# Tuning a nanobody against amicyanin

Target, amicyanin from Rhodospirillales bacterium TMPK1: MNVKRRTLLLAGAALVAGAATSKAADDTSGDKQVVVIDNHAYLPPDLEVKVGTVVQWVNQDGDEHDVTENKKAFRSPILDKGEEWKRLFDQPGTVEYYCSLHPHMIGKIRVV

Starting nanobody: EVQLVESGGGLVQAGGSLRLSCVASGITISNDVLAWYRQPPGNERDWVATIYGTKTDYADSVKGRFTVSRDNAKNTLYLQMNSLEPEDTATYYCWDDLASIWGQGTLVTVSS

Here is the predicted structure of the unmutated complex.
């Protein structure tokens, strides 16, 4: 059983700084979107982006976190509070990820 | 092929102590990110503690009472639980990030 899939429904409001869009804070300025990490959650937990979008994770939580693709295709560094990590999404499809330190934290990027 | 097996659960009076073990086979856990979770009866699985590198991190509800550790020679993760409260009653699971697997769980019941 994979606990990270059970917490997929912990969706909070999108708390994306500097992004304002109709789709979970989709920001087309420079093809960049922000996912905020706070309260052991990725916000938004389900983000749709266009092919070629850079997604930036910003850790605003007091605990350390990372961004790890489910099959380990990528893993960010461990992020302290205030640290950021970004990744280009240039392949269409669904990317599922979690925090390696807290696998109940589940996120999804749908690349269209 | 790869397994984690928890043990050490049981019935204990409030204020008591238990030590849980999680023995890994088919993998070596010495540098892995490892975690304890617990599932109270009728509830979702909750994060308890994580050990990674030389660092540990704990849920607020267990800080100061629980200590996570590992013994690399025995390929075993431990959870020392002190000052147990009835609210600690749950099935406790260990998790290994690298293999993306859970153990089968060990039940802890804390009676008042």
């Amino acid at each position: 059983m994979n606990v990270k899939r059970r917490t997929l429904l912990l969706a909070g409001a999108a708390l994306v700084a500097g992004a304002a869009t109709s789709k979970a804070a989709d920001d087309t300025s420079g093809d960049k979107q922000v996912v905020v990490i706070d309260n052991h959650a990725y916000l938004p937990p389900d983000l749709e982006v266009k092919v070629g979008t850079v997604v930036q994770w910003v850790n605003q939580d007091g605990d350390e976190h990372d961004v790890t693709e489910n099959k380990k295709a990528f893993r960010s560094p461990i992020l302290d509070k205030g640290e950021e990590w970004k990744r280009l999404f240039d392949q269409p499809g669904t990317v599922e990820y979690y925090c390696s330190l807290h696998p109940h934290m589940i996120g999804k990027i749908r690349v269209v | 092929e790869v397994q984690l097996v928890e043990s050490g659960g049981g019935l204990v009076q409030a204020g008591g102590s238990l030590r849980l073990s999680c023995v890994a086979s088919g993998i070596t856990i010495s540098n892995d990110v490892l975690a304890w979770y617990r599932q109270p009866p009728g509830n979702e699985r909750d994060w308890v503690a994580t050990i990674y590198g030389t660092k540990t991190d704990y849920a607020d509800s267990v800080k100061g009472r629980f200590t996570v550790s590992r013994d690399n020679a025995k390929n075993t993760l431990y959870l020392q639980m002190n000052s147990l409260e009835p609210e600690d009653t749950a099935t406790y699971y260990c998790w290994d990030d690298l293999a993306s697997i859970w153990g089968q769980g060990t039940l802890v019941t804390v009676s008042s």

The site is mostly loops. It includes the target's Tyr98, on a strand, and the run Ser100, Leu101, His102, Pro103 and His104, along with His40, Ile78, acidic Asp63 and Glu64, and basic Lys72 and Arg75.

Nothing here was made or tested: all structures and binding effects are predicted. Numbering is sequential along each chain, not by antibody convention. Mutations are always in the binder, and each design is compared with the current lead, initially the starting nanobody.

## 1. Tyr52Asp + Trp95Tyr

Tyr52 in CDR2 hydrogen-bonds to target Glu64 and rests against Ile78 and Leu101. Trp95 in CDR3 lies on target Tyr98, Ser100 and Pro103. Can this variant out-bind the current lead?

Prediction: No, it falls far short. No reliable pose emerges. Shrinking both aromatics may cost too much packing.

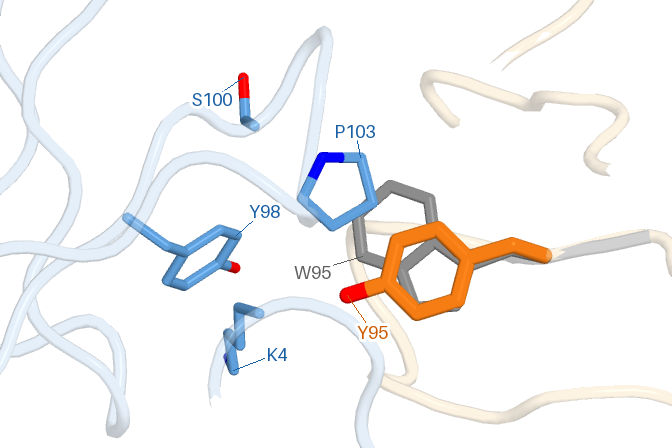
Trp95Tyr overlaid on the earlier pose near target Tyr98, Ser100 and Pro103, with the old side chain gray, the new orange and target residues blue. Dashes in these pictures mark polar contacts in a single prediction; the text goes by what most predictions agree on, which may be fewer bonds.

## 2. Leu34Met

Leu34 in CDR1 has no steady target contact. Does methionine raise binding?

Prediction: It does, and this becomes the current lead. Met34 has no steady contact either, and Trp95 loses its packing against target Tyr98 and Ser100. The contacts don't explain the gain.

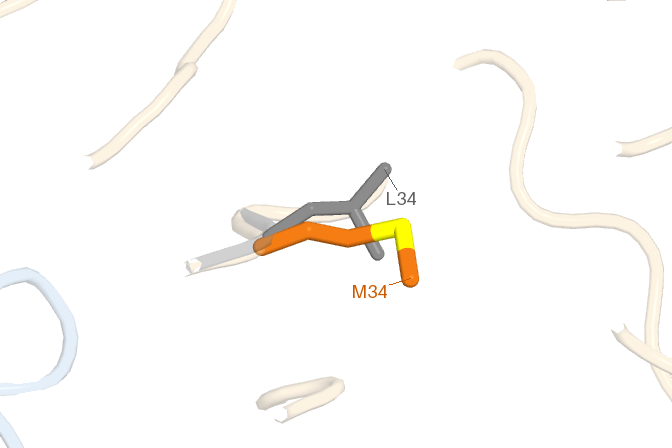
Leu34Met, with no target residue close enough to draw.

## 3. Tyr52Ser

Tyr52 bonds to target Glu64 and covers Ile78 and Leu101. Does serine push affinity up or down?

Prediction: Sharply down. Ser52 only grazes Leu101. Binder Trp95 regains contact with target Tyr98, while binder Asp97 stops packing against it. Serine is probably too short to replace tyrosine.

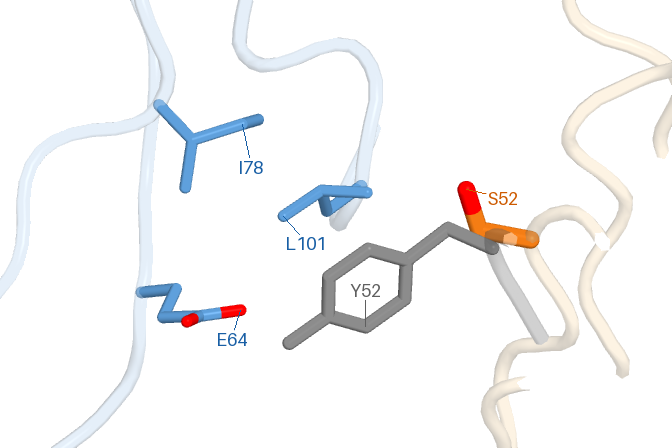
Tyr52Ser beside target Glu64, Ile78 and Leu101.

## 4. Asp57Gly

Asp57 in CDR2 sits near a like charge, target Asp63. Does the glycine variant bind less well than the current lead?

Prediction: Yes, much less well. Gly57 just brushes target Leu101 and His102. The pose shifts, and framework Tyr37 loses target Pro103 and its hydrogen bond to the His104 backbone. Glycine's flexibility may unsettle CDR2, outweighing any relief from repulsion.

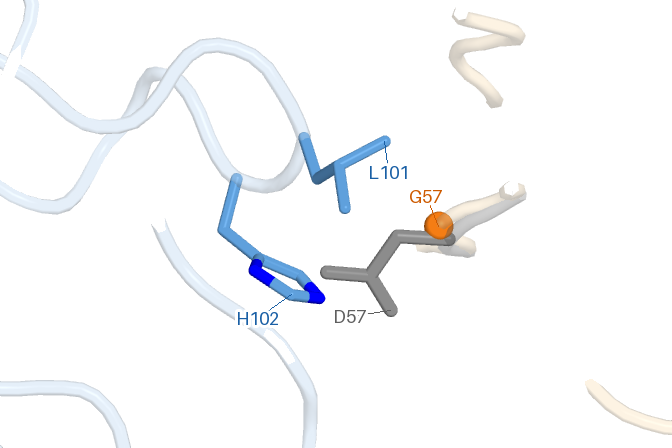
Asp57Gly near target Leu101 and His102, with the old binder overlaid on the new pose.

## 5. Val33Leu + Leu98Phe

Val33 in CDR1 leans on target Leu101, and Leu98 in CDR3 grazes target Lys72. What is the expected outcome?

Prediction: Probably much weaker binding. The model finds no dependable pose. Either larger side chain could crowd the interface.

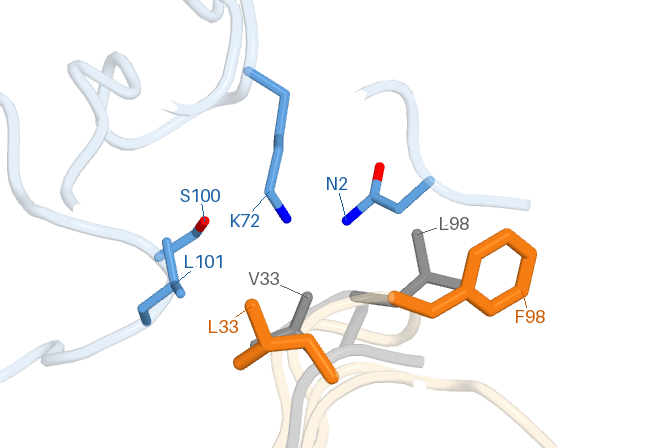
Val33Leu + Leu98Phe with target Lys72, Ser100 and Leu101.

## 6. Thr50Gln + Trp95Val

Thr50 in CDR2 nestles against target Leu101 and hydrogen-bonds to its backbone. Trp95 covers target Pro103. Should this pair go into affinity maturation?

Prediction: No, it seems to undermine binding badly. The pose becomes uncertain. Glutamine may be too long for that backbone bond, or valine too small to cover the proline.

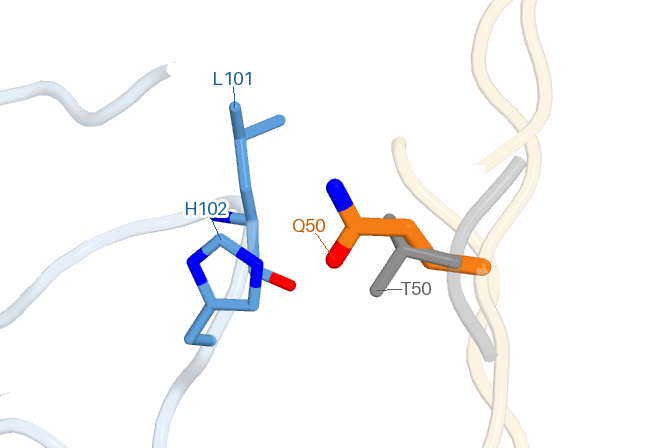
Thr50Gln overlaid on the earlier pose near target Leu101 and His102.

## 7. Val33Glu + Tyr52Phe

Both original residues touch target Leu101, and Tyr52 also reaches Ile78 and Glu64. Can this variant beat the current lead?

Prediction: No, it trails by a long way. It has no trustworthy pose. A charge beside leucine and the loss of the hydroxyl that bonds to Glu64 are both plausible causes.

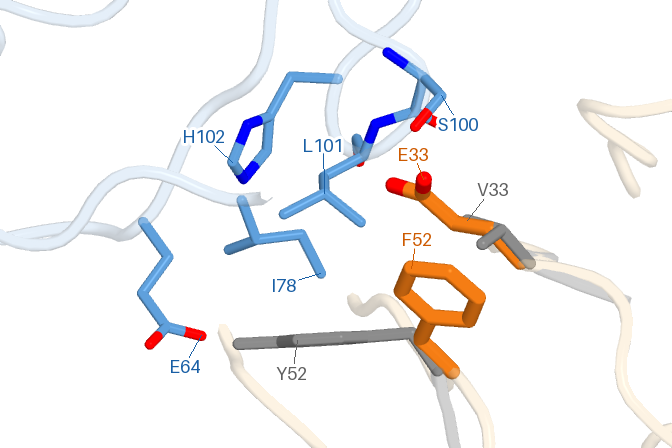
Val33Glu + Tyr52Phe overlaid on the earlier pose near target Glu64, Ile78 and Leu101.

## 8. Val33Ile + Leu98Ser

Val33 contacts target Leu101, while Leu98 hardly meets target Lys72. Do these mutations raise binding?

Prediction: They do, and both join Met34 in the current lead. Ile33 keeps Leu101 and adds target Ser100, while Ser98 still only skims Lys72. Binder Asp97 loses its packing against target Tyr98. Isoleucine may fill the space better while keeping valine's branched shape, but neither mutation can be credited alone.

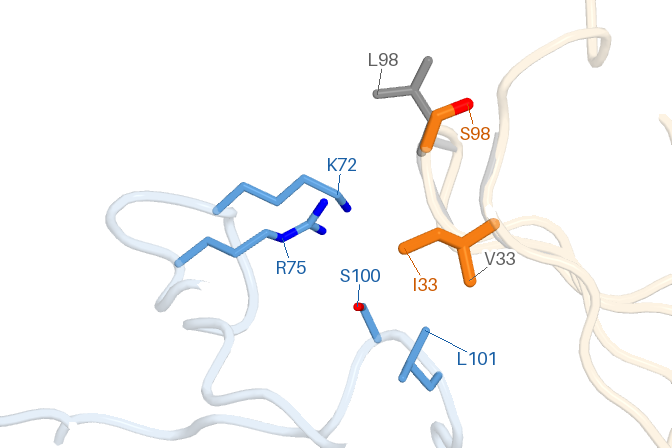
Val33Ile + Leu98Ser with target Lys72, Arg75, Ser100 and Leu101.

## 9. Tyr52Arg

Tyr52 pairs a hydrogen bond to target Glu64 with packing against Ile78 and Leu101. Does arginine move affinity up or down?

Prediction: Neither direction, it seems, so tyrosine stays. Arg52 forms a salt bridge with Glu64 and keeps Leu101, but loses Ile78. The charge pairing may offset the lost packing.

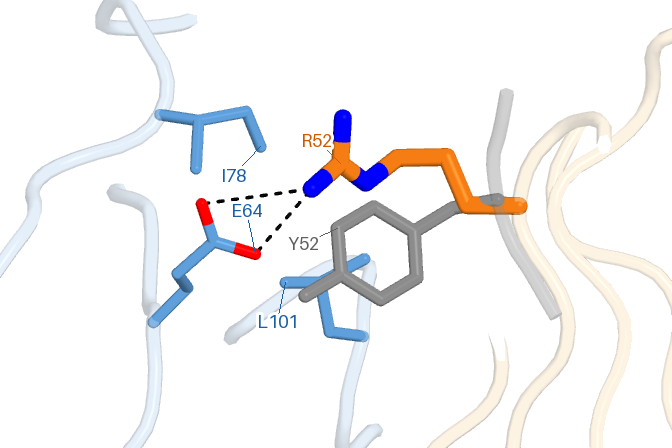
Tyr52Arg beside target Glu64, Ile78 and Leu101.

## 10. Ile33Thr + Asp97Thr

Ile33 touches target Ser100 and Leu101. Asp97 in CDR3 forms a salt bridge with target Arg75, hydrogen-bonds to Tyr98 and, through its backbone, to Lys72, and rests on Ser100. Does this variant bind less well?

Prediction: Yes, far less well. In a shifted pose, Thr33 keeps only Leu101, and Thr97 engages only target Ser100, bonding to its backbone. Framework Trp102 loses target Pro103. The missing salt bridge is a likely contributor, though both mutations may matter.

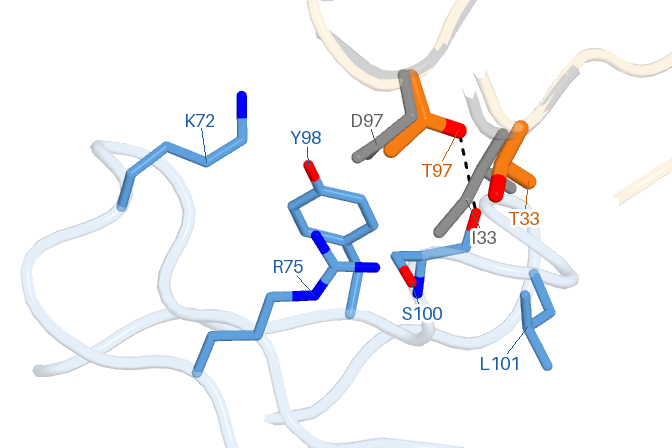
Ile33Thr + Asp97Thr with target Lys72, Arg75, Tyr98, Ser100 and Leu101.

## 11. Thr50Met + Tyr52Asp

Thr50 bonds to the backbone of target Leu101, and Tyr52 spans Glu64, Ile78 and Leu101. What outcome should we expect?

Prediction: Probably greatly diminished binding. No convincing pose appears. Methionine lacks threonine's hydroxyl, and aspartate brings a negative charge toward Glu64, so either could hurt.

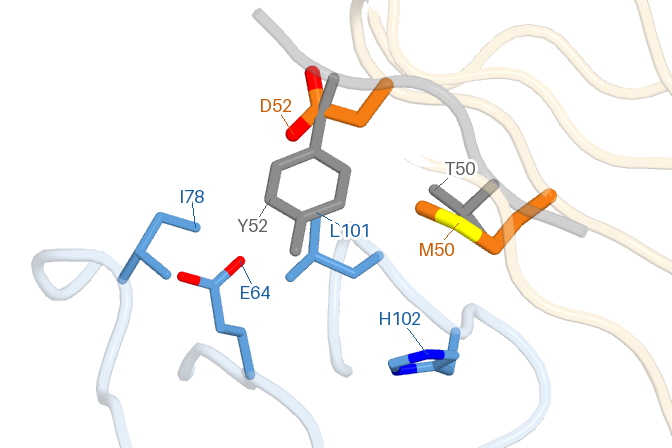
Thr50Met + Tyr52Asp with target Glu64, Ile78, Leu101 and His102.

## 12. Asp57Asn

Asp57 lies close to the similarly charged target Asp63. Does its neutral counterpart belong in affinity maturation?

Prediction: It is optional, as binding seems unaffected. Asp57 stays. Asn57 hydrogen-bonds to target Asp63 and His102, yet gains nothing. The original repulsion may be mild, and the new bonds may merely replace bonds to water.

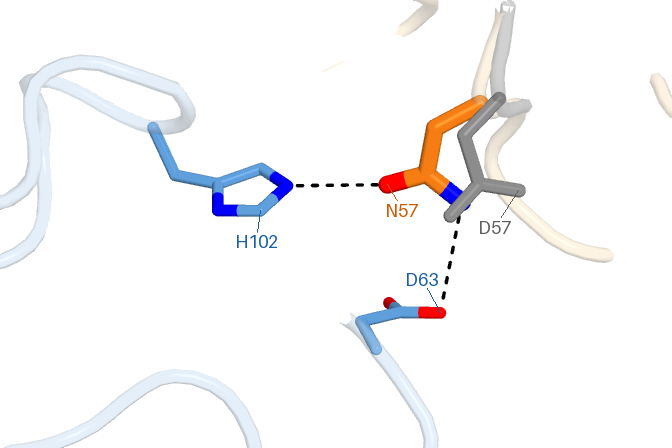
Asp57Asn beside target Asp63 and His102.

## 13. Ile33Pro + Asp57Ser

Ile33 sits against target Ser100 and Leu101, and Asp57 neighbors target Asp63. Can this variant out-bind the current lead?

Prediction: No, it falls short. The pose shifts: Pro33 meets target Arg75 and Ser100, and Ser57 touches Leu101 and His102, bonding to the Leu101 backbone. Binder Tyr37 loses target Pro103 and its hydrogen bonds to His104, which may outweigh the new contacts.

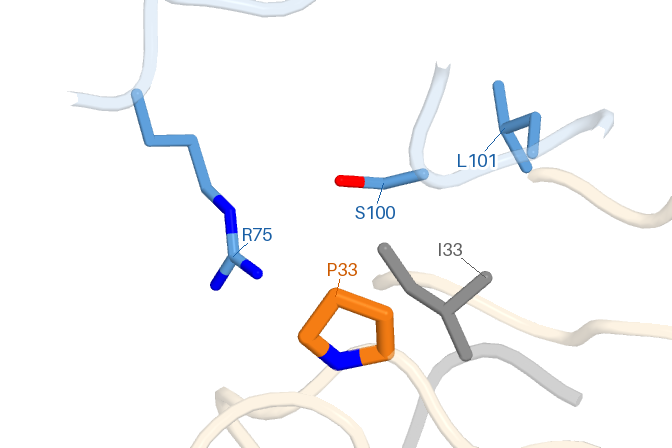
Ile33Pro with target Arg75, Ser100 and Leu101.

## 14. Asp97Val + Ser100Arg

Asp97 engages target Lys72, Arg75, Tyr98 and Ser100. The binder's own Ser100, in CDR3, hydrogen-bonds to target Lys72. Does this pair raise binding?

Prediction: It doesn't; it lowers it steeply. The model cannot settle on a pose. Removing an acid and adding a base probably suits this positive patch poorly.

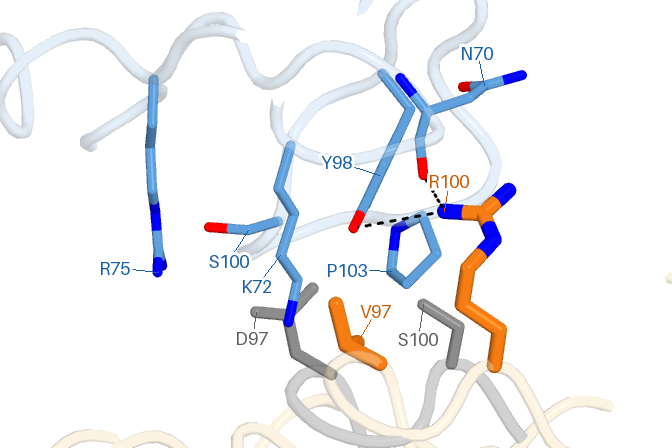
Asp97Val + Ser100Arg with target Lys72, Arg75, Tyr98 and Ser100.

## 15. Met34Leu + Asp57Asn

Met34 has no steady target contact, and Asp57 sits near target Asp63. Does affinity go up or down?

Prediction: Far down. Leu34 makes no steady contact either. The pose shifts, Asn57 bonds to target His102 and the Leu101 backbone, and binder Trp102 loses target Pro103. Since Asp57Asn alone was neutral, this implicates the return to leucine. Met34 may support the binding surface from within.

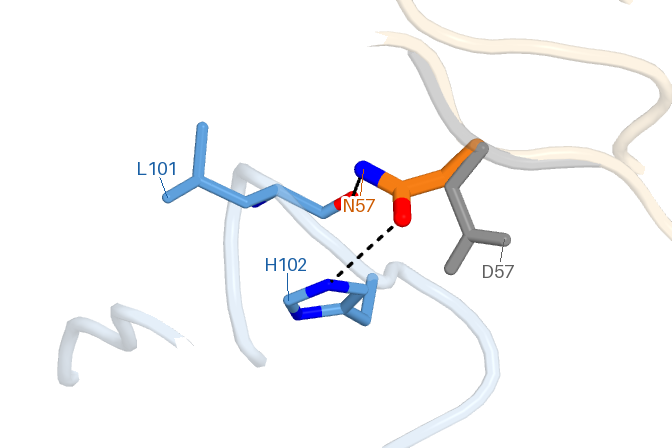
Asp57Asn near target Leu101 and His102, with the old binder overlaid on the new pose.

## 16. Tyr52Asp

Tyr52 reaches target Glu64, Ile78 and Leu101. Does aspartate, on its own, weaken binding?

Prediction: Yes, it does. Asp52 retains just a glancing contact with Leu101. Like serine, it seems too short, and its charge cannot pair with Glu64. The drop is milder than in design 11, suggesting that Thr50Met added harm there.

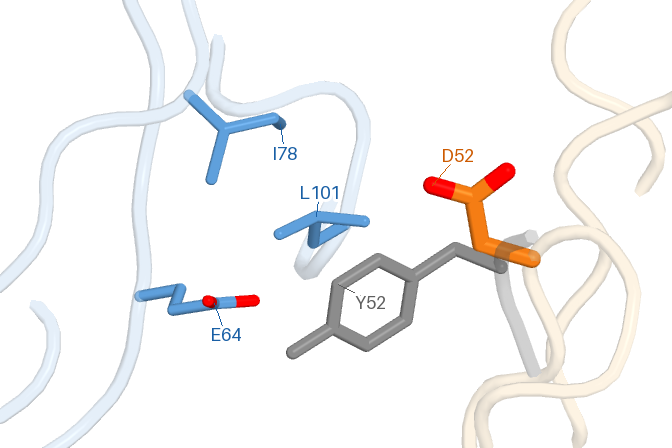
Tyr52Asp beside target Glu64, Ile78 and Leu101.

## 17. Asp57Pro

Asp57 faces the negative charge of target Asp63. What is the expected outcome with proline?

Prediction: Probably unchanged binding, so Asp57 remains. Pro57 has no steady target contact. This position apparently needs none, which fits the idea that glycine's problem was flexibility.

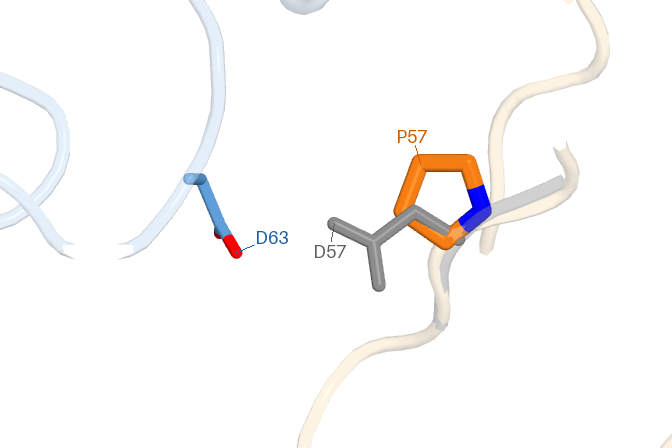
Asp57Pro near target Asp63.

## 18. Asp97Tyr

Asp97 pairs with target Arg75, bonds to Lys72 and Tyr98, and touches Ser100. Should tyrosine go into affinity maturation?

Prediction: No, it seems to damage binding severely. No credible pose remains. A bulky neutral ring cannot make the salt bridge and may not fit.

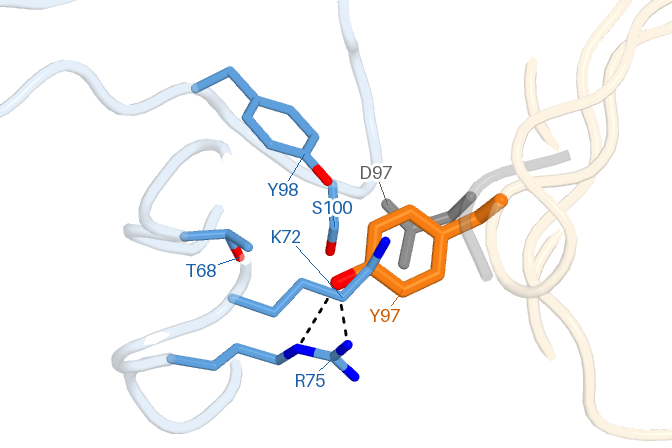
Asp97Tyr with target Lys72, Arg75, Tyr98 and Ser100.

## What amicyanin wants from a binder

The best is design 8, carrying Val33Ile + Leu34Met + Leu98Ser. It is predicted to bind far better than the start, with a confidently modelled interface.

Final nanobody: EVQLVESGGGLVQAGGSLRLSCVASGITISNDIMAWYRQPPGNERDWVATIYGTKTDYADSVKGRFTVSRDNAKNTLYLQMNSLEPEDTATYYCWDDSASIWGQGTLVTVSS

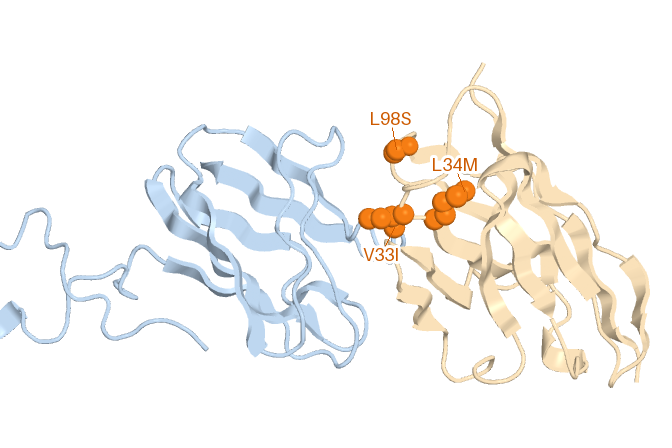
The final complex, with the target pale blue, the binder pale orange and the changed side chains as orange spheres.

The predictions favor surrounding target Leu101 with a branched hydrophobic residue at binder position 33, a small hydrogen-bonding threonine at 50, and a long side chain at 52, tyrosine or arginine, that also reaches target Glu64. Ile33 was favored together with Ser98, and Thr50 was only changed in pairs. Methionine is preferred at 34 despite making no steady contact.

By target Lys72 and Arg75, the predictions favor a compact acid, binder Asp97. The modelled interface also rests on binder Tyr37, Trp47, Trp95 and Trp102, whose rings cover target His40 and His102 through His104, and on binder Lys55 pairing with target Glu64. Of these supporting residues, only Trp95 was varied, and never alone.

Position 57 tolerates aspartate, asparagine or proline. The predictions argue against glycine there, short side chains at 52, replacing Asp97, and changes that shift the binder out of its pose.